Side-chain swaps in a minibinder for a CGNR zinc finger protein

The target is a zinc finger CGNR domain-containing protein from Nocardiaceae.

Target sequence: MDWNWLGDHFALDVVNTVQLQRGTYVELIASAADLQEWAGLQGARVPETIPADADVDRFRLTRDHMLTLLRAVASDMEVPGDSVDHIDDIARRHPVTRRLDLGGGGGVGHVVGTSDPVDAIRARAASAVIDLLNGPDRARLSLCDAPRCGQLFLQDRPNQQWCCSACGNRARAARHHAKEKRGS

Starting binder: GILEELRETMDYIRNHPEAVLPYYHAMHLIRMLLAADISGEDRQIVEDLAAENARLYKAHLARRAAQ

All structures and outcomes here are predictions from a structural model, plausible but not verified by measurement.

1. How does E8Y+M32Q+Y57M+A65D compare with the starting design? Prediction: It ranks lower and is dropped. In helix 1, binder position 8 trades a salt bridge with target R148 for packing and a backbone hydrogen bond at target G23. In helix 3, the new D65 sits near target D82, another negative charge. Both changes may cost more than binder Q32 gains by hydrogen bonding to the backbone of target D145.

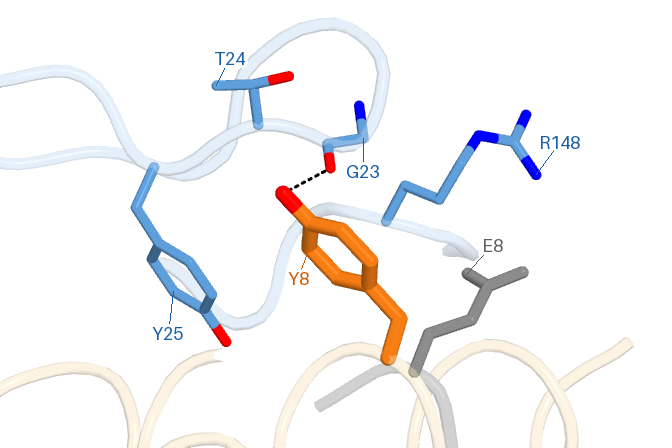
E8Y near target G23, Y25 and R148, with the old side chain gray, the new one orange and target residues blue. The close-ups each come from a single predicted structure, whose polar contacts are dashed; some don't hold up in repeat predictions, and the text doesn't count them.

2. What does D11E do in helix 1? Prediction: The ranking hardly moves, so the starting design stays. Neither acidic side chain keeps a contact with the target, so the extra length probably has nothing to reach.

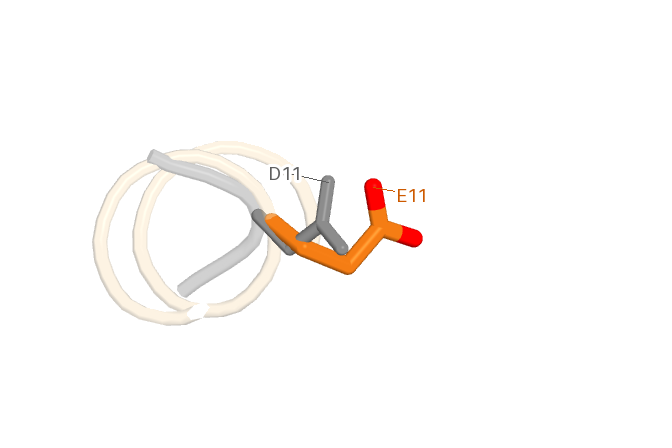
D11E, with no target residue close enough to draw.

3. How does R64S fare in helix 3? Prediction: It is computed to be unfavorable and is not kept. Binder R64 lies against target H65 and T68, hydrogen bonds to T68 and S83, and forms a salt bridge with D82. Serine keeps none of this, suggesting that the site rewards reach and positive charge.

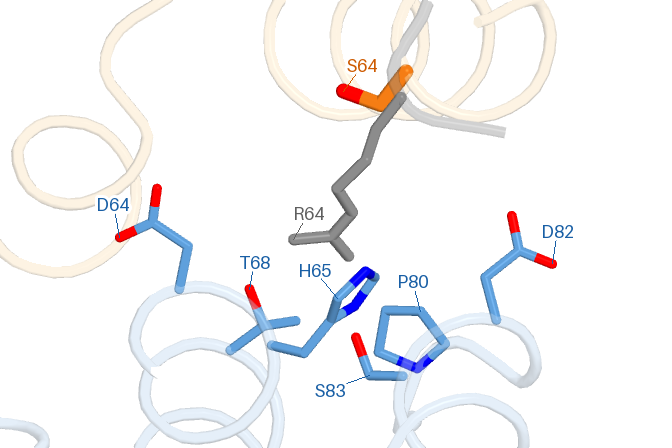
R64S beside target H65, T68, D82 and S83.

4. What follows from P22V+H28R+R64K? Prediction: A large predicted loss rules this variant out. The binder adopts a different pose. In its helix 2, V22 lacks proline's contact with target Y25, while R28 forms a salt bridge with target D145 but gives up histidine's contacts with L143 and C144. Binder K64 retains only a hydrogen bond to target T68, hinting that charge alone may not replace arginine.

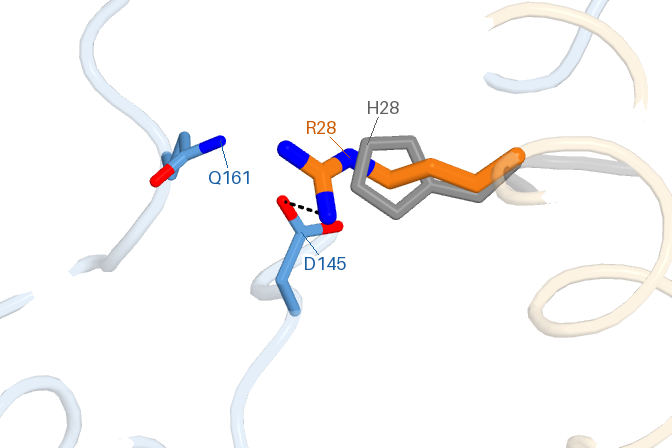
H28R near target D145 and Q161, with the old binder laid onto the new pose.

5. Where does P22A+R31I+L61F rank? Prediction: It comes out behind the starting design, which stays. Binder A22 still meets target Y25, but I31 in helix 2 cannot make arginine's hydrogen bond to target S75. In helix 3, position 61 leaves target P80, and the unchanged R64 loses its salt bridge to target D82. Either region could account for the loss.

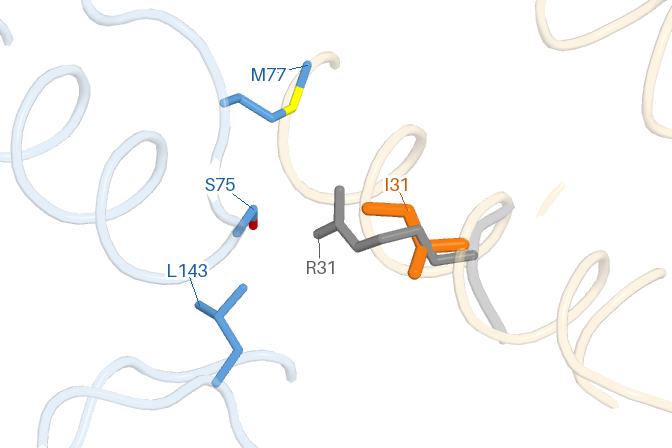
R31I near target S75, M77 and L143.

6. What is the effect of L21R+Y24F+M27Q+A59E? Prediction: The variant ranks higher and becomes the best design so far. Along binder helix 2, R21 forms a salt bridge with target D64, though close to the positive R63. Binder F24 keeps target T68 and R71 as neighbors and adds the nonpolar A72 and M77, while binder Q27 spans target S75 and M77. E59 in helix 3 makes no lasting contact. Broader packing may explain the gain, but no swap is tested alone.

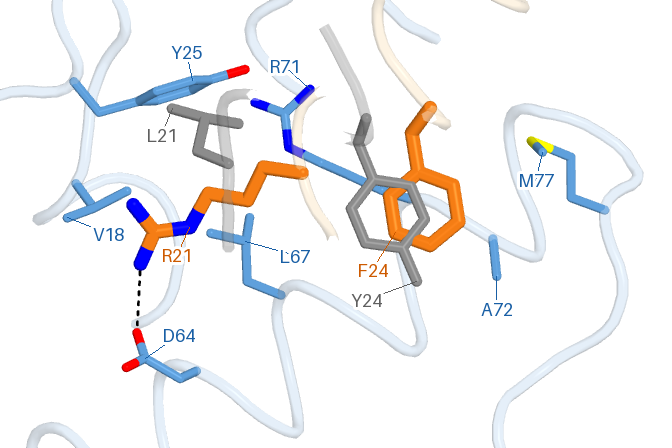
L21R+Y24F among target Y25, D64, L67, R71, A72 and M77.

7. How does E5W+H28Y+R31I perform? Prediction: It is far less likely to bind, by the model, and is discarded. No reliable placement emerges, so its contacts are unknown. In the best design so far, binder E5 in helix 1 hydrogen bonds to target R148, binder H28 to target L143, C144 and D145, and binder R31 to target S75. Bulkier or less polar replacements plausibly disrupt these bonds.

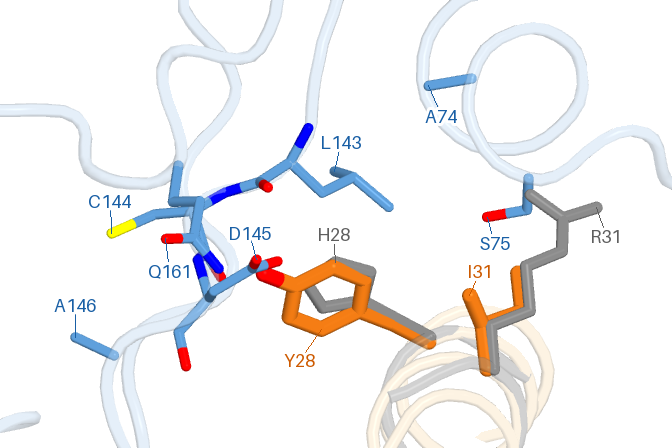
H28Y+R31I laid onto the earlier design's pose, near target S75, L143, C144 and D145.

8. What happens with R21P? Prediction: This swap is computed to be favorable and is carried forward. Proline gives up the salt bridge with target D64 but still rests against target Y25 and L67, and binder Y12 regains an earlier contact with target Y25. A compact, uncharged residue may suit this largely nonpolar patch while avoiding repulsion from target R63.

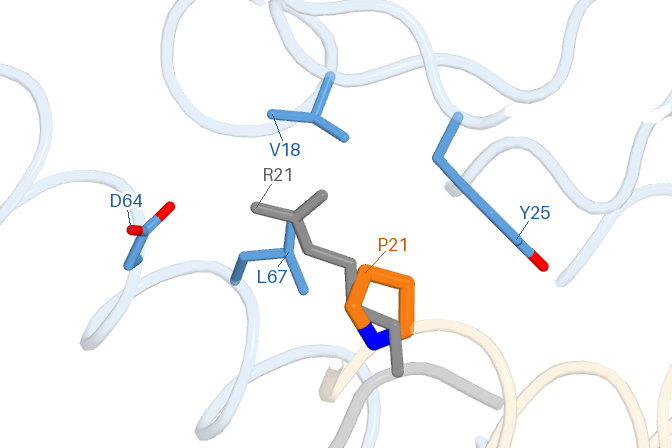
R21P beside target V18, Y25, D64 and L67.

9. How does F24W+R31L+R64V compare? Prediction: It falls far behind the best design so far, which stands. Binder W24, although larger, no longer reaches target M77. Binder L31 loses the hydrogen bonds to the backbone of target A74 and S75, and binder V64 lets go of target P80, D82 and S83. Replacing both arginines with nonpolar residues probably contributes, though the tryptophan's share cannot be separated.

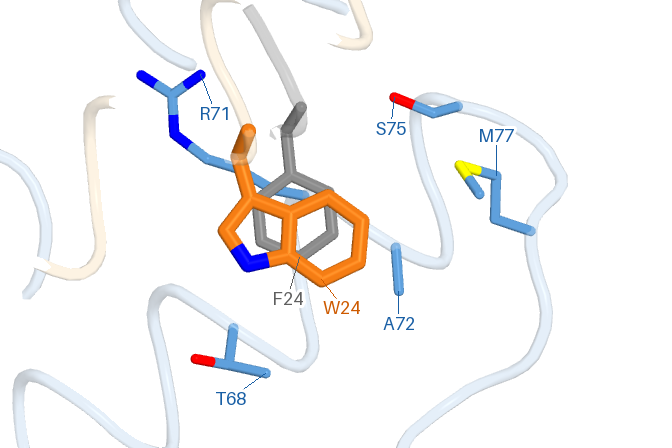
F24W among target T68, R71, A72 and M77.

10. What comes of Y23V+H25V+Q27F, all in helix 2? Prediction: The variant ranks much lower and is set aside. Binder position 23 stays peripheral and V25 still meets target L20, but binder F27 only grazes target M77. The pose shifts, and binder E5 and E8 lose their bonds to target R148. The damage may therefore come partly from displacing helix 1.

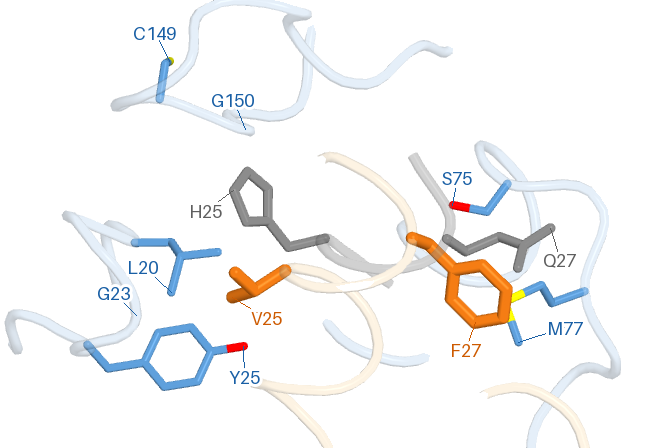
H25V+Q27F near target L20, Y25, S75 and M77.

11. Does H25Y change the ranking? Prediction: Yes, it brings a predicted loss, so histidine stays. The binder's new tyrosine keeps the contact with target L20, adds one with G150 and hydrogen bonds to the backbone of R148. Binder Y12 does slip away from target Y25, but the contacts do not clearly explain the result.

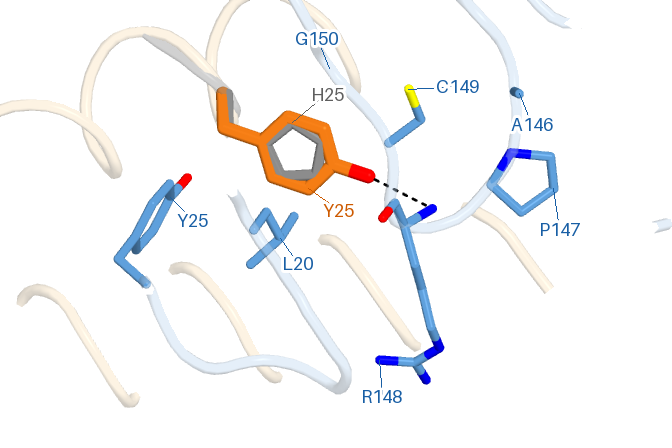
Binder H25Y near target L20, R148 and G150.

12. Where does E5G+R31K+R64L land? Prediction: It is computed to be strongly unfavorable and is dropped. The model cannot settle on a pose, so only the old contacts offer clues. Glycine removes the side chain that meets target R148 and may loosen helix 1. Lysine may not reproduce arginine's bonds to the target backbone at A74 and S75, and leucine cannot form a salt bridge with target D82.

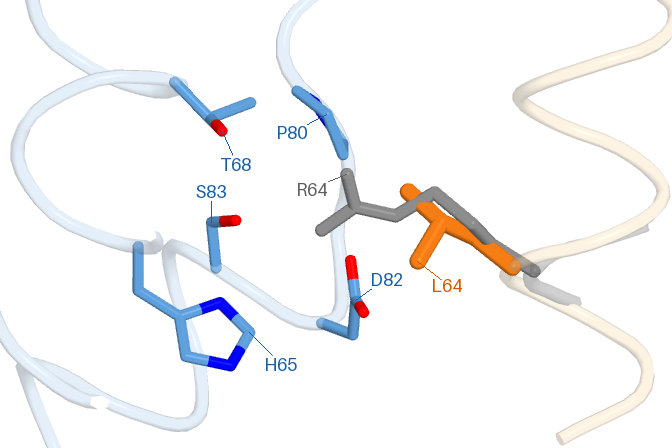
R64L laid onto the earlier design's pose, near target P80, D82 and S83.

13. What does E8A do on its own? Prediction: The variant is less likely to bind, by the model, so glutamate remains. Alanine loses the salt bridge with target R148 and supplies no replacement contact. Because the swap is isolated, it supports the idea that this charge pair matters.

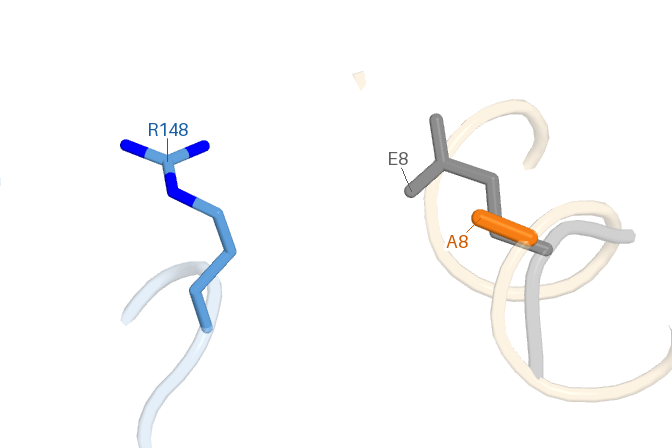
E8A beside target R148.

14. How does P21I+F24L+H25F+R64H fare? Prediction: It comes out far behind and is not kept. Binder L24 and F25 retain their predecessors' partners, while I21 moves from target Y25 toward T68 and R71. Binder H64 merely brushes target D82, losing the salt bridge and the hydrogen bond to S83. Binder Y12 and P22 also leave target Y25. The cost may arise at either end of the interface.

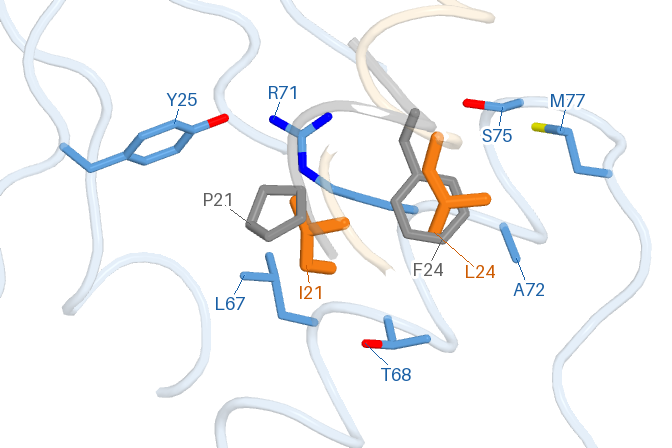
P21I+F24L among target Y25, L67, T68, R71 and M77.

15. What is the result of D11A? Prediction: It ranks about level, and the best design so far is unchanged. Like aspartate and glutamate, alanine at this binder position makes no stable target contact, so the charge seems to matter little.

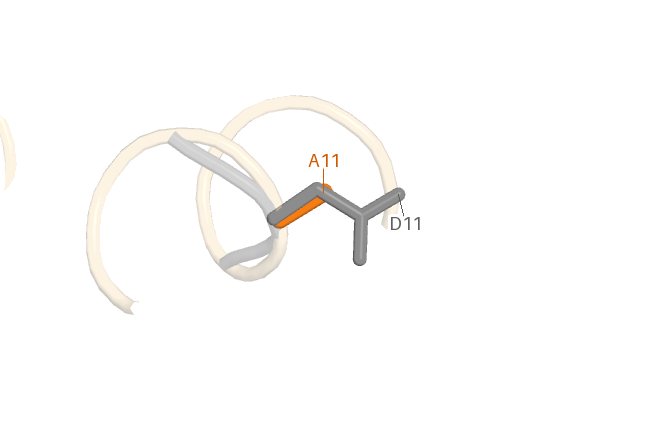
D11A, with no target residue near enough to show.

16. How does Y12E+P21L+L33A compare? Prediction: It comes out ahead, and all three swaps are kept. Binder L21 covers target Y25 and L67 as proline does, E12 in helix 1 only skims target Y25, and position 33 in helix 2 has no lasting contact before or after. Binder H28 gains packing against target C144. These small changes do not clearly explain the gain or single out a swap.

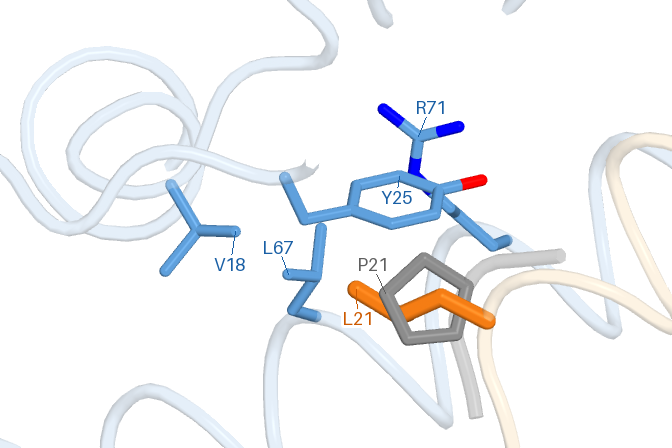
P21L beside target V18, Y25, L67 and R71.

Variant 16 is the best overall, ranking far above the start with a confidently predicted interface. It carries Y12E+Y24F+M27Q+L33A+A59E, with position 21 back at its original leucine.

Final binder: GILEELRETMDEIRNHPEAVLPYFHAQHLIRMALAADISGEDRQIVEDLAAENARLYKEHLARRAAQ

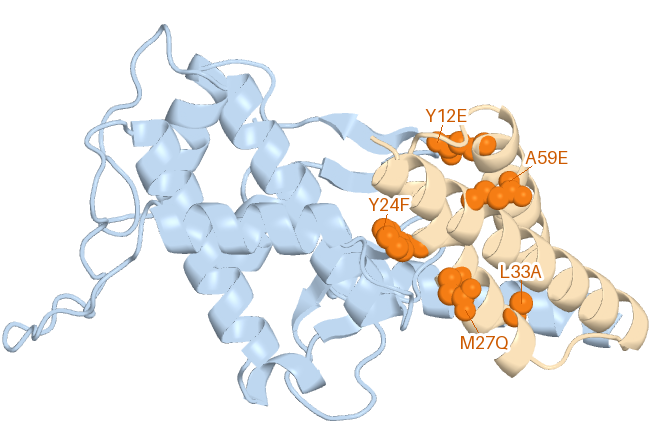
The final complex, with the target pale blue, the binder pale orange and side chains that differ from the start as orange spheres.

For this target, the predictions favor a binder with nonpolar packing along helix 2 and polar anchors around it. At binder position 21 they favor leucine or proline against target Y25 and L67, and at 24 phenylalanine against target T68, R71, A72 and M77. The best design also places its H25 on target L20, its Q27 on target S75 and M77, and its H28 within hydrogen bonding reach of target C144 and D145. Support for binder F24, Q27, H28 and R31 comes only from combined swaps.

Single swaps give firmer support to an acidic binder E8 facing target R148, and a long, positive binder R64 facing target D82 and S83. Binder position 11 tolerates both replacements tried. The predictions argue against removing either charge pair, putting tyrosine at binder position 25, or replacing several polar interface residues at once.